Scientist: What surface does this antibody Fv cover on its target, a glutaredoxin family protein from Gammaproteobacteria?

The target sequence is MKSTTPILTFYHRENCHLCEDMWRHLRELQTGRDFDFELVRVDVDSDNVLQQRFGTLVPVLLGDDRVICNYYLDPEALERYLTGVV

The starting design is VH: QVQLQQPGADLVRPGVSVKLSCKASGYTSTRYAFNWVKQRPGQGLEWIGMISYDGVFPRLSQKFKDKATLTVDKSSSTAYMQLSSPTSEDSAVYYCARQDLDRNIMDYWGQGTLVTVSA VL: DIVLTQSPASLTVSLGQRATISCRASKSGYFSSYLYAEWYQQKPGQPPKLLIYRTSNLQSGIPARFSGSGSRTDFTLTINPVEADDVATYYCQQMPFATLTFGGGTKLEIK

Co-folded model of the target and the binder:
């Protein structure tokens, strides 16, 4: 009820079909109302620190400081993160 | 020229673990992964799992999670798949294939290793 | 947990005819509309060869008589016209969630 909606950070880059696919699946989950979260999309090539940290791993989905999944959306890992199960 | 080199055959005794190799050459990008695919004689393709170029992100199908272990030797660009406790059901051709992580396709395949588990 | 159902299991055609192979994906609990299919050709004694990726894109070096179409859960590989070199087994494949699945295969034969 009062708990803030979780914010997930999506790290991606241009010309990345895998990034496009994960983004589309995340939006489908968001609109399907099975999960409650907000998305922030960050281009890793906009910042040298991000490029070094995530450039070979994109797409990467983070919640706070935790990697939820990378390369492919993992719906079970996302569900565990959103419900507080590790 | 992209190549995935696999030994042509391996004869295996039941219960004795075997480790199959797939040596990649002709590319240096870190945006590739290795897939492993099983095909029994006269049957279709079964995905076993995938592993990133550096060996950090393995993923196995549920059917093979207790049968197969995937590793990579990054320095030699060689992927490995170990079959534990082989039985006759494990007799098959095992392919490795390169996954292009940006395009999300398997664009190059090895010739396969025929594993025969002897009686 | 996606299941790919190919039909028919085997198909016999005359040279020069059109061959149509279907692949239907089961729905996942959360996703139904963002699936793509890949198509592979496999000849006896050879590894699979990628023909079509992301439903409708022709892989480099593949003849234009191969085409793919479809959306959501229903995908089609079309070979037109069929040539003698096309005798093979054809597989559809999907990998939306790092869980790769192949269809059961369709064997194409020439009369």
């Amino acid at each position: 009820m009062k708990s803030t909606t979780p914010i997930l950070t999506f790290y991606h880059r241009e010309n990345c079909h895998l990034c496009e696919d994960m983004w589309r699946h995340l939006r489908e989950l968001q609109t399907g109302r099975d999960f409650d979260f907000e998305l922030v999309r960050v281009d890793v090539d906009s910042d040298n620190v991000l490029q070094q940290r995530f450039g070979t791993l994109v797409p990467v989905l983070l919640g706070d400081d935790r990697v939820i999944c990378n390369y492919y959306l993992d719906p079970e890992a996302l569900e565990r993160y959103l419900t507080g199960v590790v | 020229q992209v190549q995935l080199q696999q030994p042509g055959a391996d004869l295996v005794r039941p219960g004795v673990s075997v480790k199959l190799s797939c040596k990649a050459s002709g590319y240096t990008s870190t945006r590739y992964a290795f897939n492993w695919v099983k095909q029994r004689p006269g049957q279709g393709l079964e995905w076993i799992g995938m592993i990133s170029y550096d060996g950090v992100f393995p993923r196995l199908s549920q059917k093979f999670k207790d049968k197969a272990t995937l590793t990579v030797d990054k320095s030699s660009s060689t992927a490995y798949m170990q079959l534990s406790s082989p039985t006759s059901e494990d007799s098959a051709v095992y392919y490795c294939a390169r996954q292009d992580l940006d395009r999300n396709i398997m664009d190059y395949w090895g010739q396969g290793t025929l594993v025969t588990v002897s009686a | 947990d996606i299941v790919l159902t190919q039909s028919p299991a085997s198909l016999t055609v005359s040279l020069g005819q059109r061959a149509t192979i279907s692949c239907r994906a089961s729905k996942s609990g959360y996703f139904s509309s963002y699936l793509y299919a890949e198509w592979y050709q496999q000849k006896p004694g050879q590894p699979p060869k990628l023909l079509i990726y992301r439903t409708s894109n022709l892989q480099s070096g593949i003849p234009a008589r191969f085409s793919g179409s479809g959306s959501r859960t229903d995908f089609t590989l079309t070979i037109n016209p069929v040539e003698a070199d096309d005798v093979a087994t054809y597989y559809c494949q999907q990998m939306p969630f790092a869980t790769l699945t192949f269809g059961g295969g369709t064997k194409l034969e020439i009369k």

Colleague: It covers a helical face from His17 to Leu29, a patch around Thr56, and the stretch from Asn70 to Pro75, including Tyr71 and Tyr72. Target residues have no prefix, while H: and L: mark the binder's heavy and light chains, each numbered sequentially. Every structure and effect on binding here comes from computation rather than experiment.

Scientist: Take leucine in place of H:Pro58, which has no steady target contact, and glutamine in place of H:Arg103, which grazes His17. Are they expected to increase affinity?

Colleague: Yes, an increase is expected, and this variant becomes the working design. Neither position gains a contact. Elsewhere, H:Phe57 shifts from Leu57 to Tyr72, and L:Arg54 loses both a salt bridge to Asp21 and an unfavorable approach to Arg24. The benefit may be indirect, and neither mutation can be credited alone.

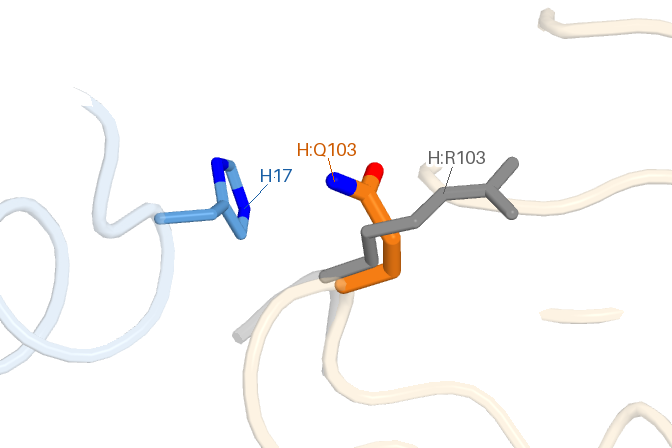
Glutamine in place of H:Arg103 beside His17, with the old side chain gray, the new one orange and target residues blue. Dashes in these pictures mark polar contacts in a single prediction; the description keeps to bonds found in a majority of the models.

Scientist: H:Asn104 lies against Leu18 and Tyr72 and hydrogen-bonds to Tyr72, while L:Tyr36 touches His17 and hydrogen-bonds to Arg24. Does tyrosine in place of H:Asn104, with lysine in place of L:Tyr36, disrupt association?

Colleague: Yes, severe disruption is predicted. No reliable bound structure emerges, so contacts cannot explain it. Tyrosine may be too bulky there, or lysine may repel Arg24.

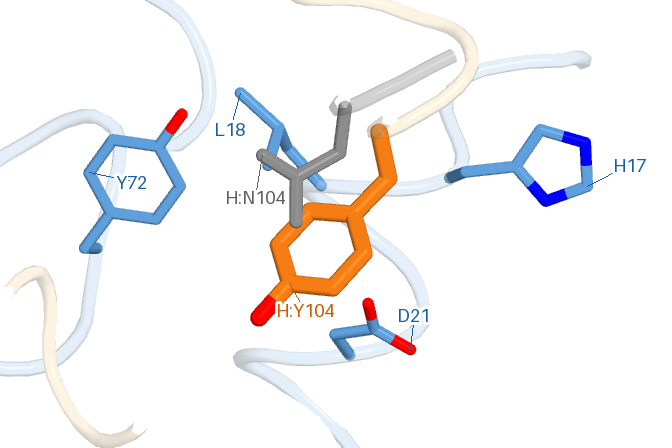
Tyrosine in place of H:Asn104, with His17, Leu18, Asp21 and Tyr72.

Scientist: H:Ala33 makes no lasting contact, and L:Ala98 rests on Tyr72. With leucine in place of H:Ala33 and glycine in place of L:Ala98, would the binder lose grip?

Colleague: No, its predicted grip tightens, and both mutations join the working design. The leucine reaches Tyr71, the glycine only brushes Tyr72, and H:Thr30 now meets Thr56. Added nonpolar contact or extra room around Tyr72 could be responsible.

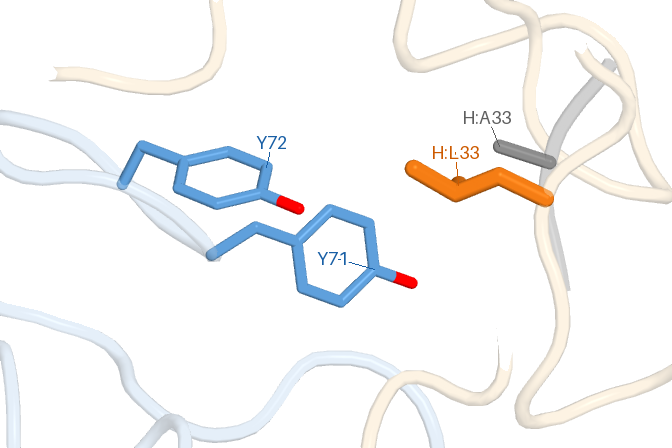
Leucine in place of H:Ala33, with Tyr71 and Tyr72.

Scientist: H:Phe57 spans Asn70, Tyr71 and Tyr72, while L:Tyr30 grazes Glu28. Would leucine in place of H:Phe57, with phenylalanine in place of L:Tyr30, be preferred over the working design?

Colleague: No, the working design is predicted to bind far better. The leucine retains only Tyr71, and the new phenylalanine meets Leu29. The smaller leucine probably cannot match the ring's coverage, though either mutation could contribute.

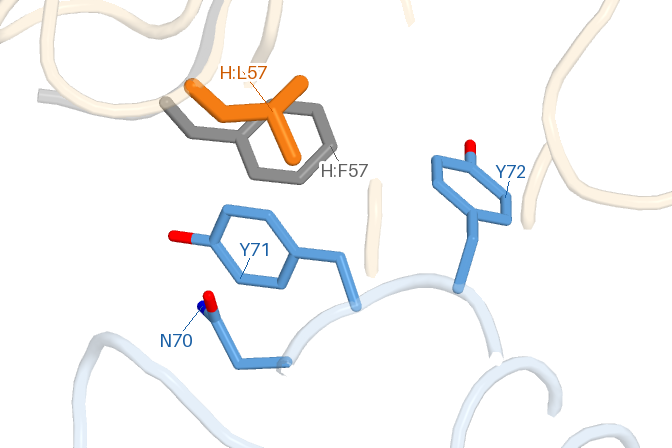
Leucine in place of H:Phe57, with Asn70, Tyr71 and Tyr72.

Scientist: Consider serine in place of that same H:Phe57, with methionine in place of H:Gln99, which hydrogen-bonds to Tyr72. Is affinity expected to rise?

Colleague: No, a large decrease is expected, and the binder cannot be placed with confidence. Serine lacks the ring and methionine is a poor hydrogen-bond partner, so both plausibly remove support from Tyr72.

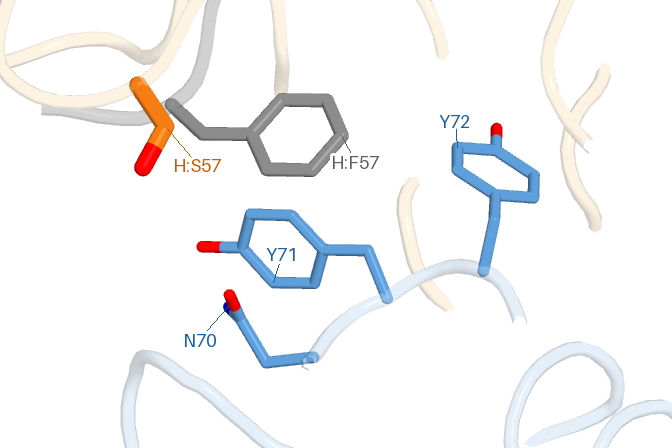
Serine in place of H:Phe57, overlaid on the working design's pose, with Asn70, Tyr71 and Tyr72.

Scientist: H:Asp102 shares a backbone-to-backbone hydrogen bond with His17, and L:Phe97 covers Leu73 and Pro75. Does glycine in place of H:Asp102, with tryptophan in place of L:Phe97, disrupt association?

Colleague: No, modelled association is about the same, so the working design stays. Tryptophan keeps both contacts and adds His25, while glycine scarcely reaches His17. Gains elsewhere, including a salt bridge from H:Arg59 to Asp74, may offset lost packing at Thr56 and Val58.

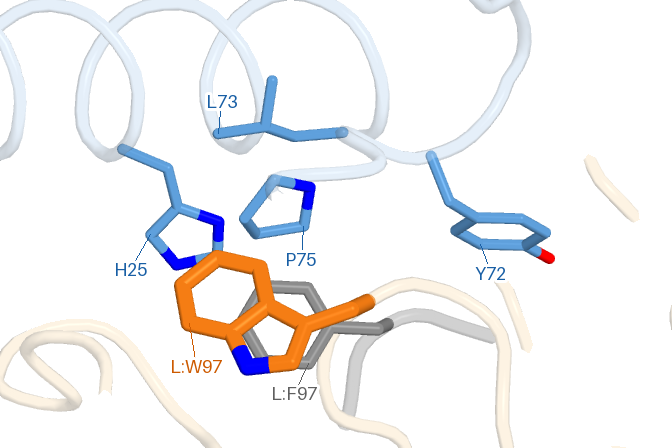
Tryptophan in place of L:Phe97, with His25, Tyr72, Leu73 and Pro75.

Scientist: H:Leu101 nestles against Leu18 and Tyr71, and L:Tyr30 still grazes Glu28. Would tyrosine in place of H:Leu101, with phenylalanine in place of L:Tyr30, cost the binder grip?

Colleague: Yes, its computed grip loosens greatly, with no dependable structure to inspect. Tyrosine may fit the leucine's site poorly, but both variants carrying H:Tyr101 or H:Leu57 also carry L:Phe30, so that mutation remains suspect too.

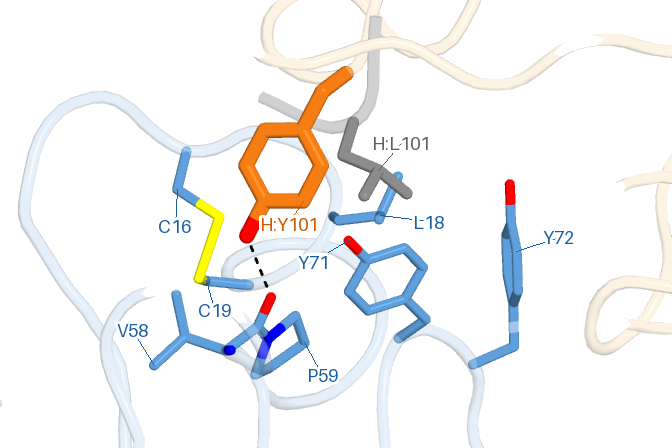
Tyrosine in place of H:Leu101, with target residues including Leu18, Val58, Tyr71 and Tyr72.

Scientist: Now take serine in place of L:Tyr30, near Glu28, and lysine in place of L:Arg54, which lies against His17 and hydrogen-bonds to it. Would this variant be preferred?

Colleague: No, the working design is predicted to bind better. Serine still grazes Glu28. Lysine stays against His17 but trades the hydrogen bond for a salt bridge to Asp21, while H:Gln103 gains a hydrogen bond to His17. These contacts do not clearly explain the decline.

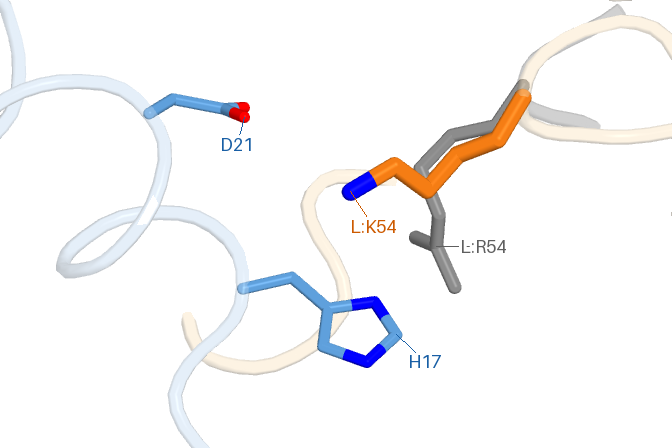
Lysine in place of L:Arg54, with His17 and Asp21.

Scientist: H:Leu33 touches Tyr71, whereas L:Pro96 has no steady contact. Is alanine in place of H:Leu33, with glutamate in place of L:Pro96, expected to increase affinity?

Colleague: Yes, an increase is expected, and this becomes the working design. Neither new residue holds a target contact. H:Leu101 gains Tyr72 and L:Tyr34 gains His25, while H:Phe57 loses Asn70, suggesting that the loops settle differently. With the original alanine restored, H:Leu33 appears dispensable, at least alongside this glutamate.

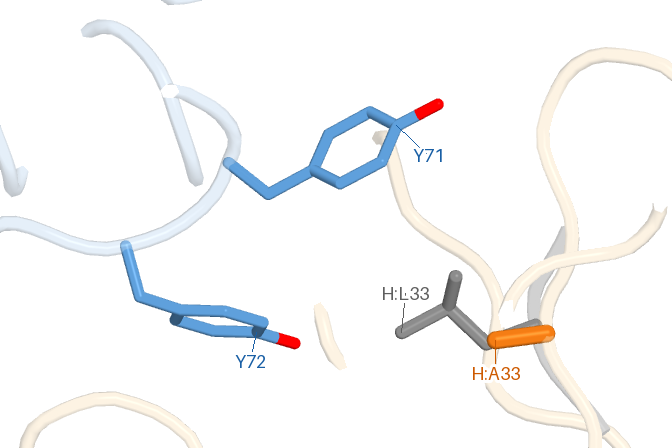
Alanine in place of H:Leu33, with Tyr71 and Tyr72.

Scientist: L:Phe97 covers Leu73 and Pro75, and L:Gly98 brushes Tyr72. Does valine in place of L:Phe97, with tyrosine in place of L:Gly98, disrupt association?

Colleague: Yes, it is predicted to be strongly disrupted. Valine hardly reaches Leu73 or Pro75, although tyrosine meets Tyr72 and Asp74 and hydrogen-bonds to the latter. H:Asp102 also loses a backbone bond to Leu18. The new contacts apparently cannot make up for the losses.

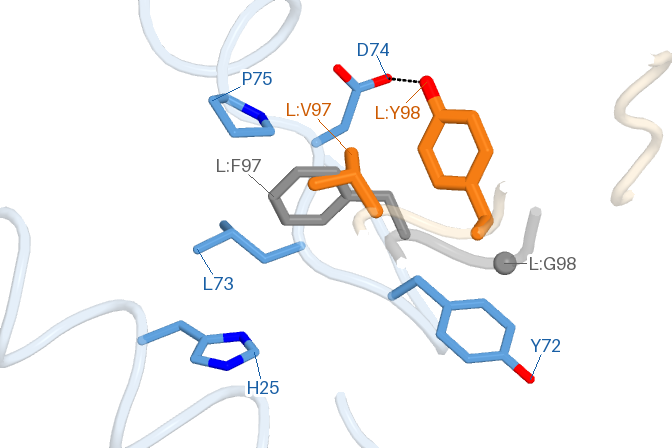
Valine in place of L:Phe97 and tyrosine in place of L:Gly98, with His25, Tyr72, Leu73, Asp74 and Pro75.

Scientist: H:Arg31 lies along Thr56 and Val58, hydrogen-bonding to the backbone of both. With tyrosine in place of H:Arg31, and tryptophan in place of L:Phe97 over Leu73 and Pro75, would the binder lose grip?

Colleague: Yes, its modelled grip loosens sharply. Tyrosine contacts Thr56 and Tyr71 but bonds only to Val58, tryptophan again adds His25, and H:Asp102 loses its backbone bonds. Since this tryptophan is tolerated in another pairing, replacing the arginine is the likelier cause.

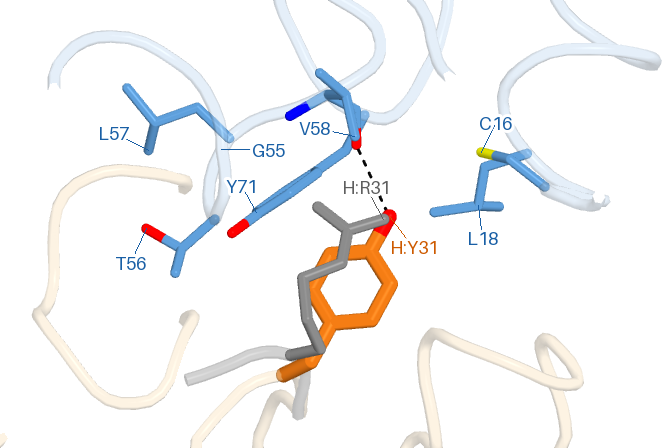
Tyrosine in place of H:Arg31, with target residues including Thr56, Val58 and Tyr71.

Scientist: L:Tyr34 rests on Arg24 and His25, while L:Gly98 skims Tyr72. Would glutamine in place of L:Tyr34, with phenylalanine in place of L:Gly98, be preferred?

Colleague: No, predicted binding favors the working design. Glutamine only grazes Arg24, while phenylalanine meets Tyr72 and Asp74. Losing the ring against the helix may outweigh that gain, or bulk at L:Gly98 may itself be unhelpful.

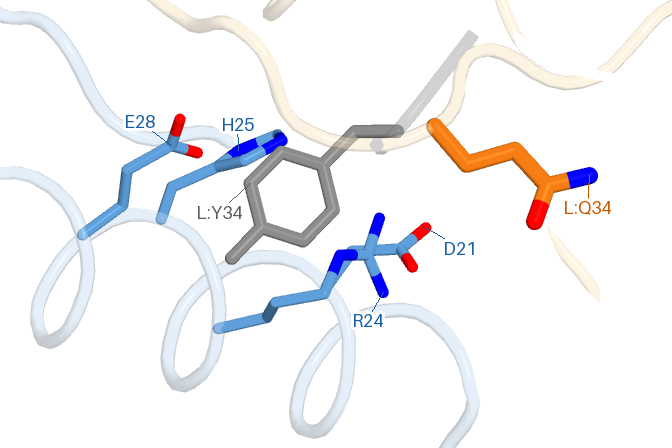
Glutamine in place of L:Tyr34, with Asp21, Arg24, His25 and Glu28.

Scientist: What about isoleucine in place of H:Arg31, the partner of Thr56 and Val58, and asparagine in place of L:Tyr34, the partner of Arg24 and His25? Is higher affinity expected?

Colleague: No, a large decrease is expected. Isoleucine touches Thr56 and Tyr71, but its side chain cannot donate hydrogen bonds to the target's backbone. Asparagine keeps Arg24 and loses His25. Both losses may contribute.

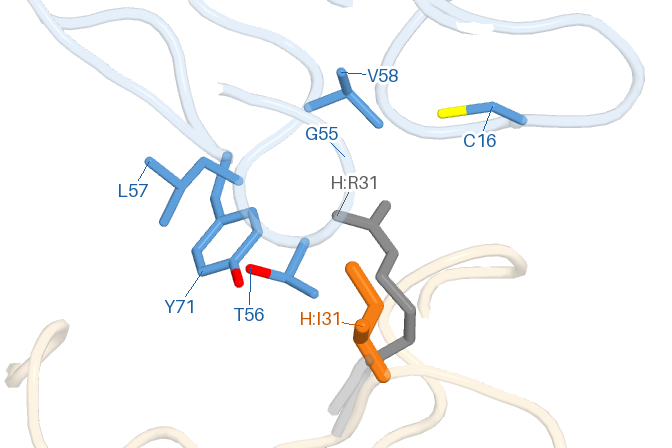
Isoleucine in place of H:Arg31, with target residues including Thr56, Val58 and Tyr71.

Scientist: H:Leu101 now contacts Leu18, Tyr71 and Tyr72, and H:Gln103 brushes Asn15 and His17. Does tyrosine in place of H:Leu101, with serine in place of H:Gln103, disrupt association?

Colleague: Yes, severe disruption is predicted. Tyrosine keeps the same partners and serine grazes His17, but H:Thr30 loses Thr56, L:Phe31 loses Leu73, and H:Asp102 loses its bond to Leu18. The larger ring may unsettle the interface, which would fit both H:Tyr101 variants, though neither isolates it.

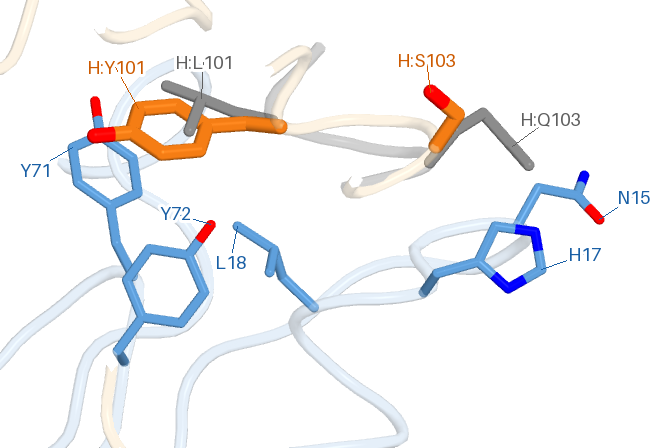
Tyrosine in place of H:Leu101 and serine in place of H:Gln103, with Asn15, His17, Leu18, Tyr71 and Tyr72.

Scientist: H:Ser52 just reaches Tyr71, and L:Arg54 both rests on and hydrogen-bonds to His17. Would proline in place of H:Ser52, with glutamate in place of L:Arg54, loosen the grip?

Colleague: Yes, the predicted grip is much looser. Proline settles against Tyr71, glutamate keeps a hydrogen bond to His17 without the packing, and H:Leu101 loses Tyr72. A negative charge near Asp21 may be unwelcome, or proline may strain its loop.

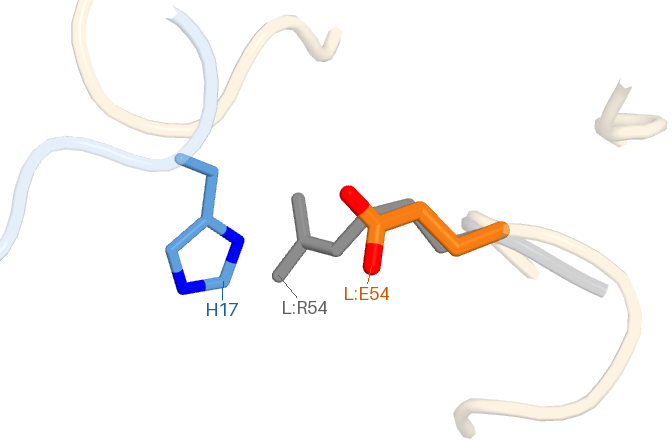
Glutamate in place of L:Arg54, with His17.

Scientist: H:Arg31 hydrogen-bonds to Thr56 and Val58, and L:Ser33 to Glu28. Would glutamine in place of H:Arg31, with methionine in place of L:Ser33, be preferred?

Colleague: No, the working design is predicted to bind far better. Glutamine merely rests on Thr56, methionine finds no steady partner, and L:Tyr34 loses His25. The missing hydrogen bonds at both sites are a likely reason.

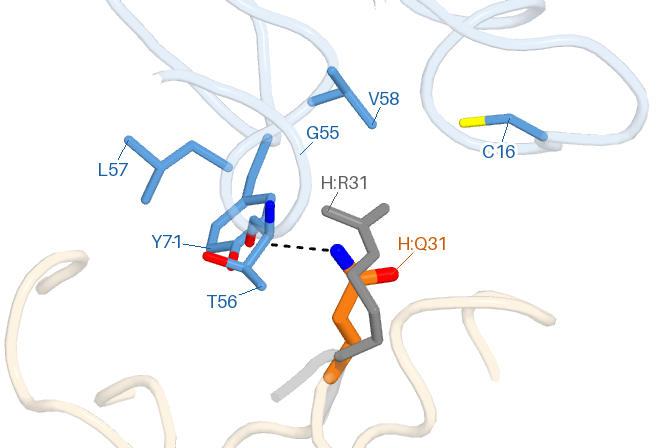
Glutamine in place of H:Arg31, with target residues including Thr56, Val58 and Tyr71.

Scientist: Which design is best overall?

Colleague: The one with leucine in place of H:Pro58, glutamine in place of H:Arg103, glutamate in place of L:Pro96 and glycine in place of L:Ala98. It is predicted to bind far better than the start, with a confidently modelled interface.

Its sequence is VH: QVQLQQPGADLVRPGVSVKLSCKASGYTSTRYAFNWVKQRPGQGLEWIGMISYDGVFLRLSQKFKDKATLTVDKSSSTAYMQLSSPTSEDSAVYYCARQDLDQNIMDYWGQGTLVTVSA VL: DIVLTQSPASLTVSLGQRATISCRASKSGYFSSYLYAEWYQQKPGQPPKLLIYRTSNLQSGIPARFSGSGSRTDFTLTINPVEADDVATYYCQQMEFGTLTFGGGTKLEIK

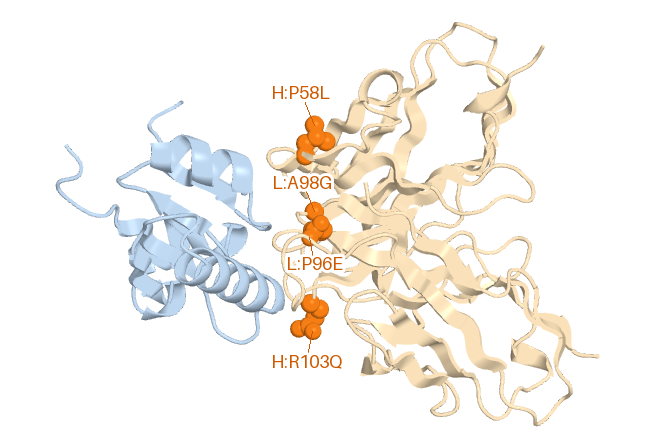
The whole final complex, target pale blue and binder pale orange, with side chains that differ from the start as orange spheres.

Scientist: So what does this target want from a binder?

Colleague: The predictions favor nonpolar cover for Tyr71 and Tyr72 from an aromatic H:Phe57 and a moderately sized H:Leu101, with H:Met50, L:Met95 and a small hydrogen-bonding H:Asn104 around Tyr72. They favor a long donor, H:Arg31, for the backbone of Thr56 and Val58, and backbone pairing of H:Asp102 with His17 and Leu18.

On the light chain, they favor rings at L:Phe31 and L:Tyr34 against the helix, and at L:Phe97 over Leu73 and Pro75. Hydrogen bonds join L:Ser33 to Glu28, L:Tyr36 to Arg24 and L:Arg54 to His17.

They disfavor replacing H:Arg31 or L:Arg54, shrinking H:Phe57, L:Tyr34 or L:Phe97, and putting rings at H:Leu101, H:Asn104 or L:Gly98. Because the mutations come in pairs, each preference is an inference. The retained mutations all have little direct contact, so the predictions favor preserving the main contacts and adjusting the loop residues beside them.